The target is the halobacterial output domain-containing protein from Halalkalicoccus.

Target sequence: MDEHSRTVDIADWEAIVSELDRFCVDGMTHVESDMAHCTIGDATIEIHADGRVAGSMPLHEFDGVIETLEFDHVGGTISAESEEITYTFRRPGETIT

Starting minibinder sequence: SKEEIRKKMKKNVKKFQEENPEYKKKLKDYSEDELNEISIYVYKEVAAELGMASGELTVKGKEVAPSKKLLKELEKILEEQ

Here is the predicted structure of the unmutated complex.
């Protein structure tokens, strides 16, 4: 079984919270009854139980309504999808020489 | 840091203009499509160089400009030229 990524329906709130917490390895996860967010550095992704997703970072913002989320824990992305929109949030990477 | 981001944006604007000489012009002469194109290029290059978080938006299979924040910063850089 490939556990590198997992696709979750927006209606499955418990799965969303679990996957977001797992995704937010070097950041801080905050969970409320109808909203959860992960903050890593200057970037935040916010997921609402009603289907709204918001991404915020220094040069970029997104706000939209989606139907499914794909968490790629190895690739470091969350892809939020609806019929016409795909939004991909990529967490920060650090390169140390 | 915000200063490092701005510095990298300036370098990549100049790089894009060197590779695409028709973009060596004043801000007032840029079309919206041209501003979007250079904005997407600069954003992707800066995010890659700094290991920053990034976002990509596709609408009906077409990538769109990342945000008004980015366009505003780009306009400042072009205005300073």
């Amino acid at each position: 079984m490939d556990e590198h990524s997992r696709t979750v329906d927006i209606a499955d709130w418990e799965a969303i919270v679990s996957e977001l917490d797992r995704f937010c390895v070097d950041g801080m996860t905050h969970v409320e009854s109808d909203m959860a967010h992960c903050t890593i550095g200057d970037a935040t992704i916010e997921i609402h139980a009603d289907g709204r997703v918001a991404g915020s970072m220094p040069l970029h913002e997104f706000d939209g309504v989606i139907e499914t989320l794909e968490f790629d824990h190895v690739g470091g992305t969350i892809s939020a999808e609806s019929e016409e929109i795909t939004y991909t949030f990529r967490r920060p990477g650090e390169t140390i020489t | 840091s915000k200063e490092e981001i701005r510095k990298k944006m300036k370098k990549n604007v100049k790089k894009f203009q060197e590779e695409n000489p028709e973009y060596k012009k004043k801000l007032k002469d840029y079309s919206e499509d041209e501003l979007n194109e250079i904005s997407i290029y600069v954003y992707k290059e800066v995010a890659a160089e700094l290991g920053m978080a990034s976002g990509e938006l596709t609408v009906k299979g077409k990538e769109v400009a990342p945000s008004k924040k980015l366009l505003k910063e780009l306009e400042k850089i072009l205005e300073e030229q």

All structures and effects on binding described here are computed predictions, not laboratory measurements.

Trial 1 applies T58Q+K69Y to the starting design, our initial baseline. The binder's strand residue Thr58 makes a backbone hydrogen bond with target Thr86, while its helical Lys69 lies against target Leu59 and forms a salt bridge with Glu61. The variant scores level with the baseline and is set aside. Gln58 keeps the backbone bond, and Tyr69 keeps the leucine contact without the salt bridge, which therefore seems dispensable.

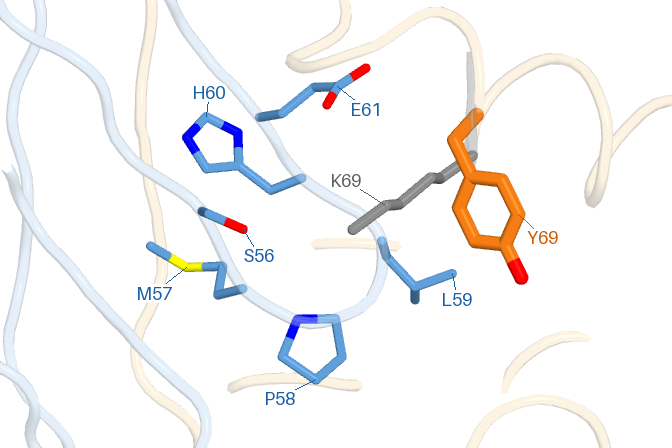
K69Y near target Leu59 and Glu61, with the old side chain gray, the new one orange and target residues blue. Only one of the repeated predictions is pictured each time, with dashes for its possible hydrogen bonds; only those that persist from model to model count as bonds in the text.

Trial 2 makes S1G+K69P+L70F. Binder Ser1 has no stable target contact, and Leu70, like Lys69, rests on target Leu59. The score is essentially unchanged, so the baseline stays. Pro69 and Phe70 both reach that leucine, although binder Pro66 stops packing against target His60. Different nonpolar shapes appear able to cover Leu59.

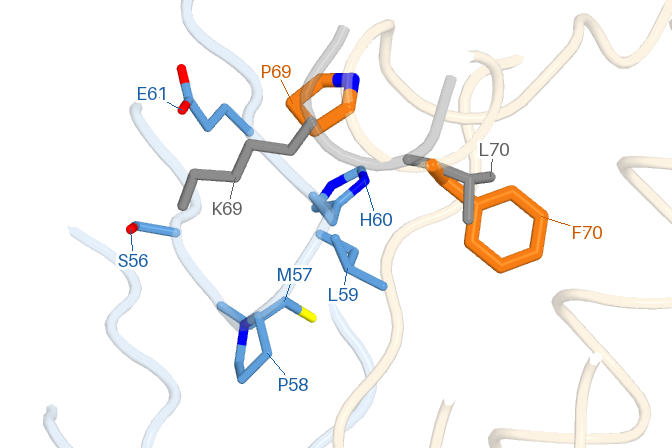
K69P and L70F near target Pro58, Leu59 and Glu61.

Trial 3 tests L57F+K60P. In the binder's strand, Leu57 contacts target Phe62; in the following loop, Lys60 meets target Glu84 through packing and a backbone hydrogen bond. This pair ties with the baseline and is not kept. Phe57 spreads across target His60, Phe62 and Tyr87, but Pro60, which has no amide hydrogen, loses the bond to Glu84. Gains and losses may cancel.

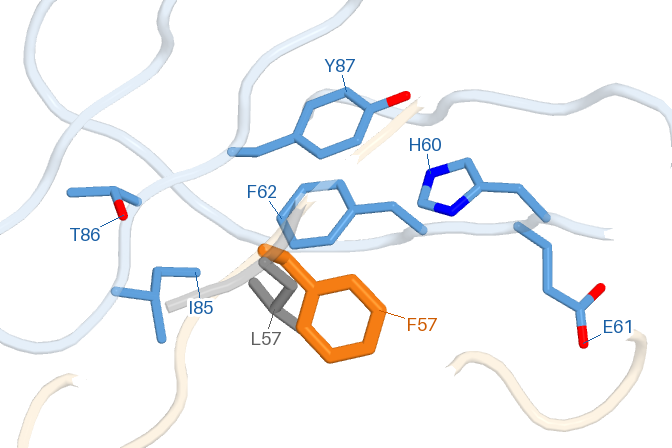
L57F beside target His60, Phe62 and Tyr87.

Trial 4 introduces E45K+G55A+E79D. The binder's helical Glu45 and Glu79 have no steady target contacts, and its strand residue Gly55 only grazes target Met57, His60, Tyr87 and Thr88. The variant scores far above the baseline and replaces it, carrying all three mutations forward.

The new methyl group of Ala55 nestles against target Met57, His60 and Tyr87. Binder Leu57 now also reaches Tyr87, and binder Pro66 pairs its backbone with target Glu61. Alanine plausibly fills a small hollow and steadies the strand, being less flexible than glycine. Lys45 and Asp79 make no steady contact, but their contribution cannot be separated out.

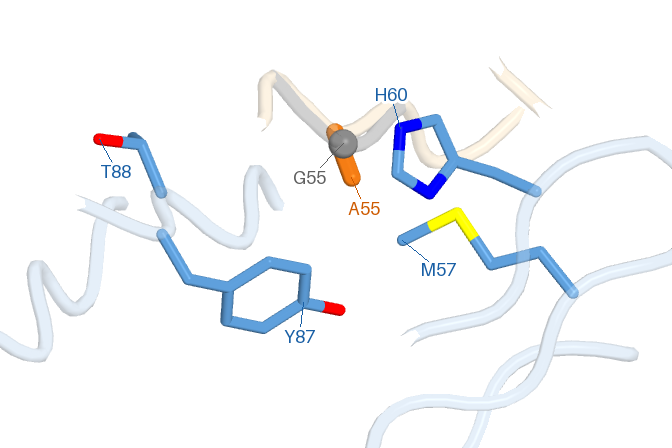
G55A among target Met57, His60, Tyr87 and Thr88.

In trial 5, T58I+K60N changes the binder residues whose backbones bond to target Thr86 and Glu84. It scores below the baseline and is dropped. Both bonds survive, but Asn60 does not pack on Glu84. Binder Tyr43 and Leu57 also lose touch with target His60 and Tyr87, respectively, suggesting a less favorable seating.

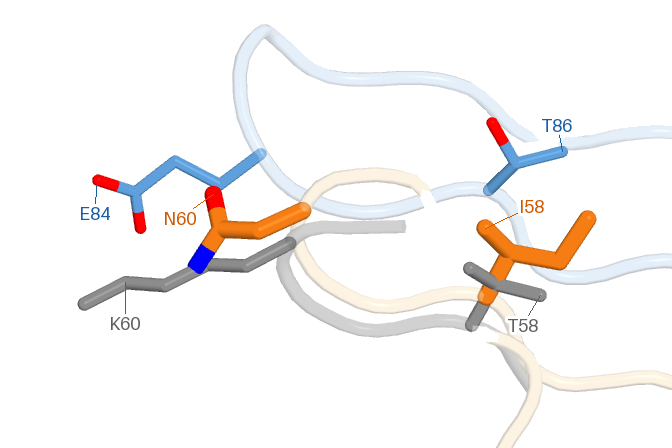
T58I and K60N opposite target Thr86 and Glu84.

Trial 6 is L57P+K69P. Binder Leu57 sits on target Phe62 and Tyr87, while Lys69 now only brushes target Pro58. The score falls far below the baseline, and the pair is discarded. No reliable bound arrangement is predicted. Since Pro69 was tolerated in trial 2, suspicion falls on Pro57, whose ring could distort the strand that pairs with the target.

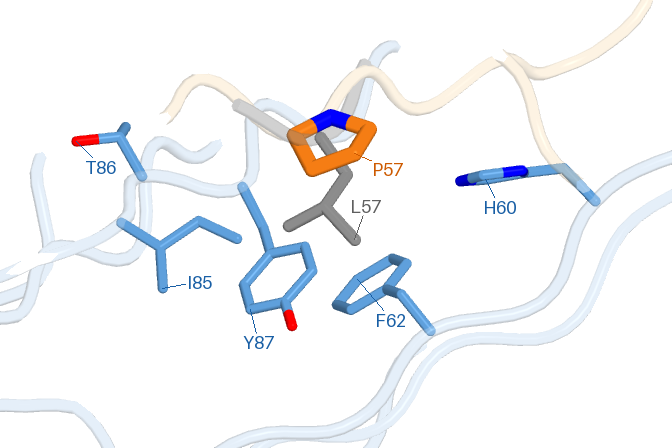
L57P with target Phe62 and Tyr87.

Trial 7 combines A47M+K60N+L70M. The binder's helical Ala47 makes no lasting contact, Lys60 meets target Glu84, and Leu70 meets target Leu59. The result is on a par with the baseline, which stands. Both methionines touch Leu59, so adding nonpolar contact there does not automatically help. Asn60 again keeps its backbone bond, and its tolerance here hints that Ile58 was the costlier mutation in trial 5.

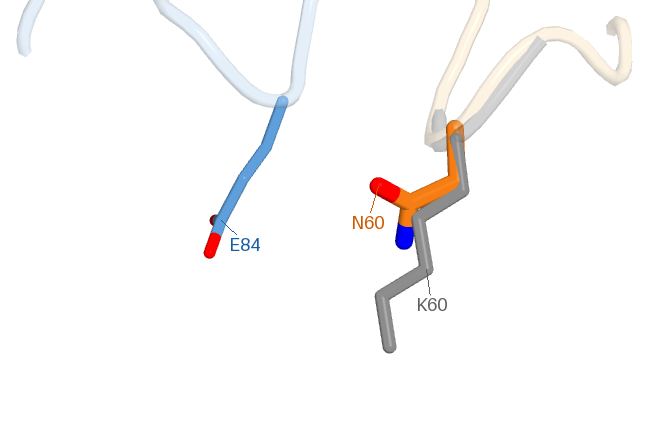
K60N next to target Glu84.

Trial 8 makes A53P+A55G+V64S. The binder's loop residue Ala53 contacts target Met57 and Pro92, Ala55 occupies its hollow, and Val64 has no steady partner. The variant scores far below the baseline and is rejected. Pro53 reaches target Ile40, Ala43 and Pro92, but Gly55 again only skims its neighbors. This reversal supports the value of the Ala55 methyl group, though the other mutations may share the cost.

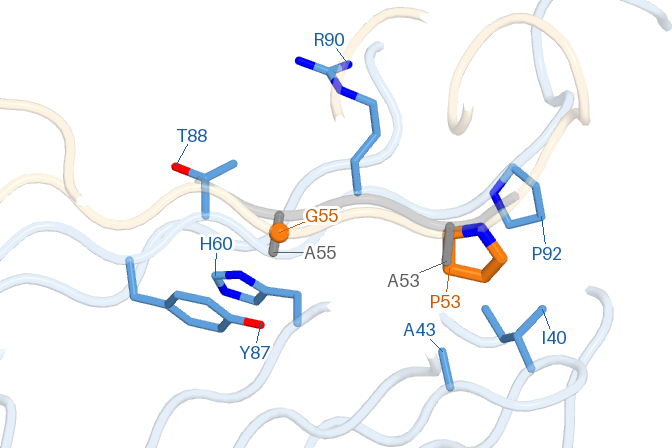
A53P and A55G with target Ile40, Ala43, His60, Tyr87 and Pro92.

Trial 9 tests Y43E+A55E+K60Q. The binder's helical Tyr43 covers target Leu59 and His60, Ala55 contacts target Met57, His60 and Tyr87, and Lys60 meets target Glu84. This combination lands far below the baseline and goes no further. The prediction yields no dependable complex. A likely cause is putting carboxylates, which are costly to remove from water, at two packing positions.

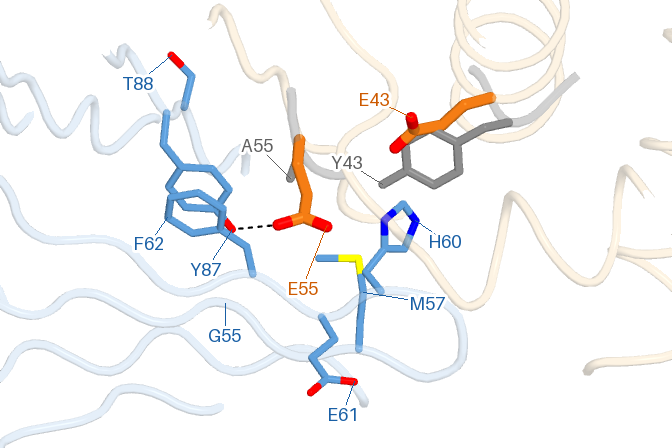
A55E and Y43E near target Met57, His60 and Tyr87.

Trial 10 applies A53D+S54L+L57V. Binder Ala53 lies against target Met57 and Pro92, Ser54 bonds backbone to backbone with target Arg90, and Leu57 contacts target Phe62 and Tyr87. The variant is dropped after scoring far below the baseline. Its placement on the target is uncertain, so contacts cannot explain the result. Aspartate may suit its nonpolar neighbors poorly, and valine may be too short for the aromatic patch.

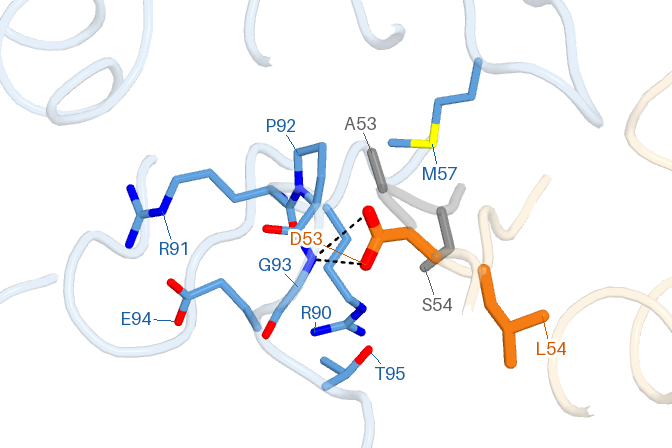
A53D and S54L near target Met57, Arg90 and Pro92.

Trial 11 introduces E56L+K60A+L70I. Binder Glu56 and Lys60 make backbone bonds with target Thr88 and Glu84, and Leu70 rests on target Leu59. The score is far below the baseline, which is retained. Both backbone bonds persist, but Ala60 no longer packs on Glu84 and Ile70 scarcely reaches Leu59. Isoleucine branches close to the backbone and may fit less well than leucine, phenylalanine or methionine, although these changes do not clearly explain so large a drop.

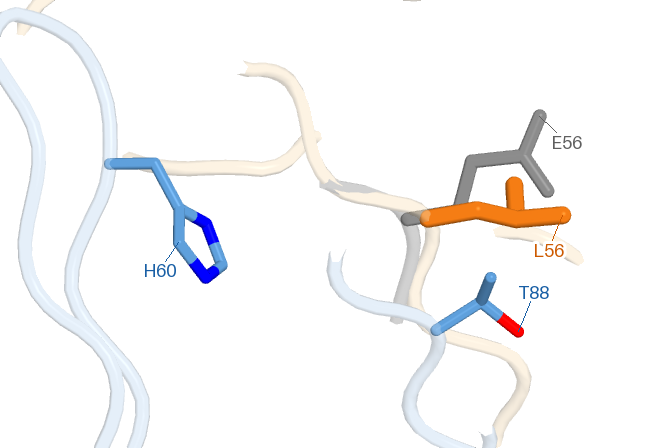
E56L near target Thr88 and His60.

Trial 12 is I5D+K60R+K69R. The binder's helical Ile5 lightly touches target Leu59, Lys60 meets target Glu84, and Lys69 brushes target Pro58. It scores far below the baseline and is not adopted. Arg60 and Arg69 form salt bridges with target Glu84 and Glu61, yet Asp5 makes no steady contact, and binder Pro66 and Ser67 lose their hydrogen bonds to the backbone of target Glu61 and Leu59. Exposed salt bridges compete with water and apparently cannot repay these losses.

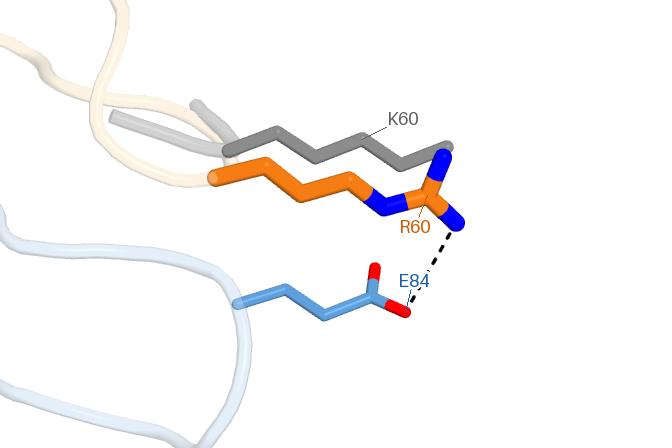
K60R beside target Glu84.

Trial 13 combines Y43V+A48F+T58K. Binder Tyr43 spans target Leu59 and His60, the helical Ala48 grazes target Thr95 and Ile96, and Thr58 pairs with target Thr86. The variant comes in below the baseline and is set aside. Phe48 packs against Ile96 and Lys58 keeps the backbone bond, but Val43 reaches only Leu59, and binder Ser67 loses its hydrogen bond to that residue. The tyrosine's longer reach may matter more than added contact at the periphery.

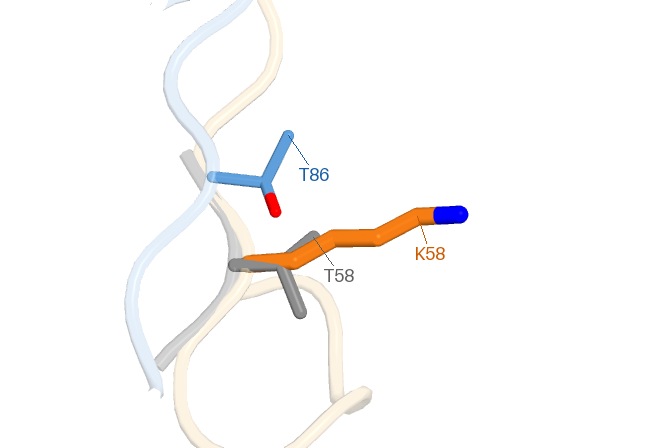
T58K opposite target Thr86.

Trial 14 makes V46L+P66E. The binder's helical Val46 has no steady contact, whereas its loop residue Pro66 lies on target His60 and pairs with the backbone of Glu61. The pair scores far below the baseline and is discarded. Leu46 hardly reaches target Leu59, Glu66 retains only glancing contacts, and binder Tyr43 leaves His60. Proline probably holds this loop in shape, while glutamate adds flexibility and may be repelled by Glu61.

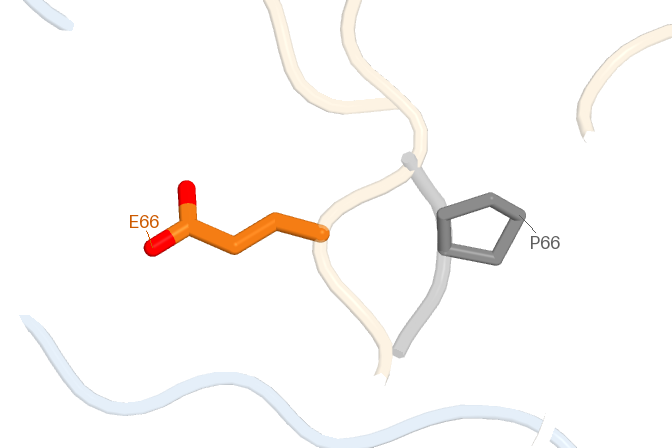
P66E, with the old binder laid onto the new pose and no target residue close enough to draw.

Trial 15 tests V46F+A48L+A53P. Binder Val46 lacks a steady partner, Ala48 skims target Thr95 and Ile96, and Ala53 contacts target Met57 and Pro92. The score slips below the baseline, so none is kept. Phe46 reaches target Pro58 and Leu59, Leu48 has no stable contact, and Pro53 trades Met57 for target Ile40, Ala43 and Phe89. The contacts do not explain the decline. It is milder than in trial 8, which also had Pro53, consistent with Gly55 being costly there.

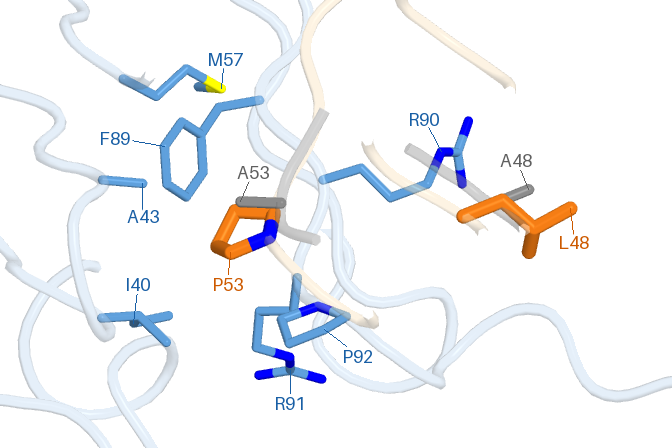
A53P and A48L with target Ile40, Ala43, Phe89 and Pro92.

Trial 16 applies V64K+L70M. Binder Val64 sits in a loop without steady target contact, and Leu70 rests on target Leu59. The variant scores above the baseline and takes its place, with both mutations retained. Met70 keeps the leucine contact, and binder Ser67 gains packing against target His60. Flexible methionine may help the neighboring loop settle, while Lys64, still without a partner, may suit water or the target's acidic character. Met70 brought no net gain in trial 7, so neither mutation can be credited alone.

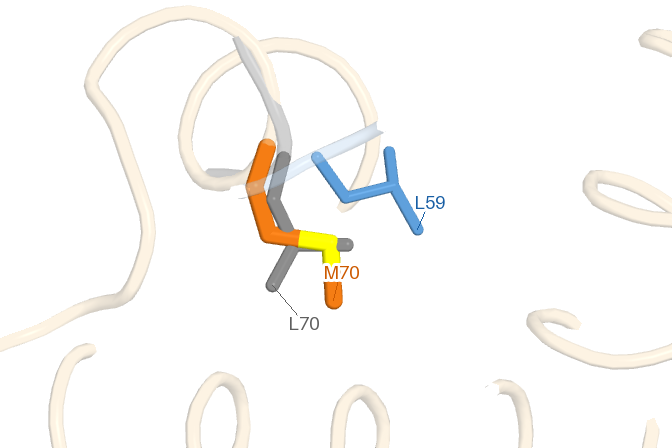
L70M against target Leu59.

Trial 17 introduces A53Y+L57I+T58K. Binder Ala53 now touches target Pro92, Leu57 contacts target Phe62 and Tyr87, and Thr58 pairs with target Thr86. The design scores below the baseline and is not kept. Tyr53 spreads over target Ile40, Ala43 and Phe89 through Pro92, Ile57 adds target His60, and Lys58 keeps its backbone bond. Again, broader contact fails to help, for no evident reason; Lys58, shared with trial 13, is one suspect.

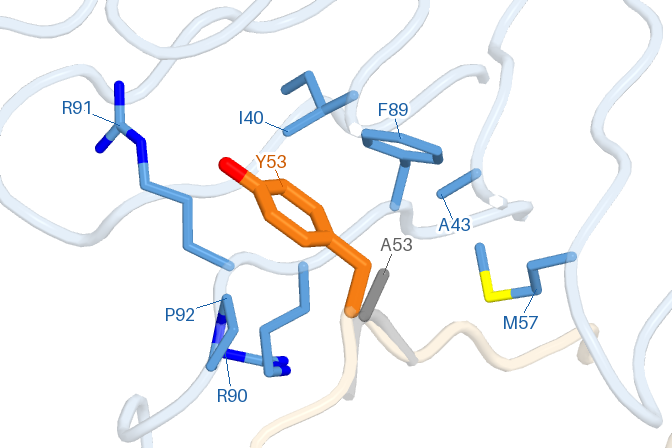
A53Y among target Ile40, Ala43, Phe89 and Pro92.

Trial 18 is G51Q+S54D+A55D. Binder Gly51 and Ser54 make backbone bonds with target Gly93 and Arg90, and Ala55 fills its hollow. The score drops far below the baseline, which remains. Asp54 gains a salt bridge with Arg90, and Asp55 hydrogen-bonds to target His60 and Tyr87. However, Gln51 loses the Gly93 bond and binder Pro66 loses its pairing with target Glu61. Burying charge at position 55 probably costs more than the new bonds return, and the loop may need glycine's conformational freedom.

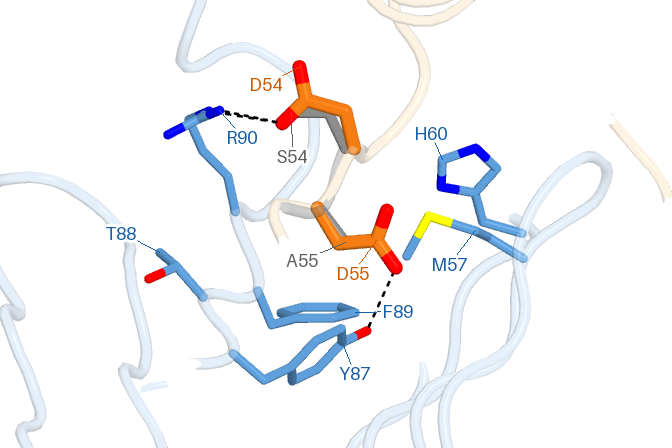
A55D and S54D near target His60, Tyr87 and Arg90.

The best design overall comes from trial 16. It carries E45K+G55A+V64K+L70M+E79D, scores far above the starting design and has a confidently predicted interface.

Final sequence: SKEEIRKKMKKNVKKFQEENPEYKKKLKDYSEDELNEISIYVYKKVAAELGMASAELTVKGKEKAPSKKMLKELEKILDEQ

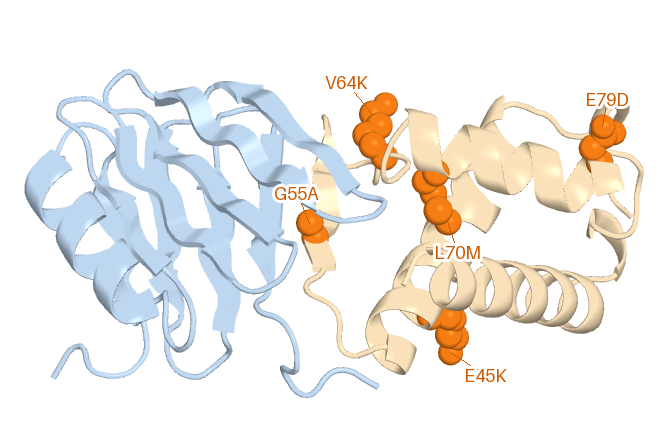
The final complex, with the target pale blue, the binder pale orange and side chains that differ from the start as orange spheres.

For this target, the predictions favor a binder strand that pairs with the target's own. Binder positions 54, 56 and 58 bond through their backbones to target Arg90, Thr88 and Thr86, flanked by binder Gly51 on target Gly93 and binder Lys60 on target Glu84. Between them, binder position 55 appears to need a small nonpolar side chain, alanine, against target Met57, His60 and Tyr87. Position 57 suits a larger hydrophobic residue, such as leucine, against target Phe62 and Tyr87. Alanine remains preferred at binder position 53, beside target Pro92.

The predictions also favor enclosing the target's Leu59 and His60. Binder Tyr43 spans both, Ile5 and Met70 supply nonpolar cover for the leucine, and Pro66 and Ser67 hydrogen-bond to the backbone of this target segment. Since every trial changes several residues, individual assignments remain inferences. The modelled results argue against glycine at binder position 55, proline at 57, acidic residues at packing positions such as 43, 53, 55 and 66, and trading backbone hydrogen bonds for extra salt bridges or bulk.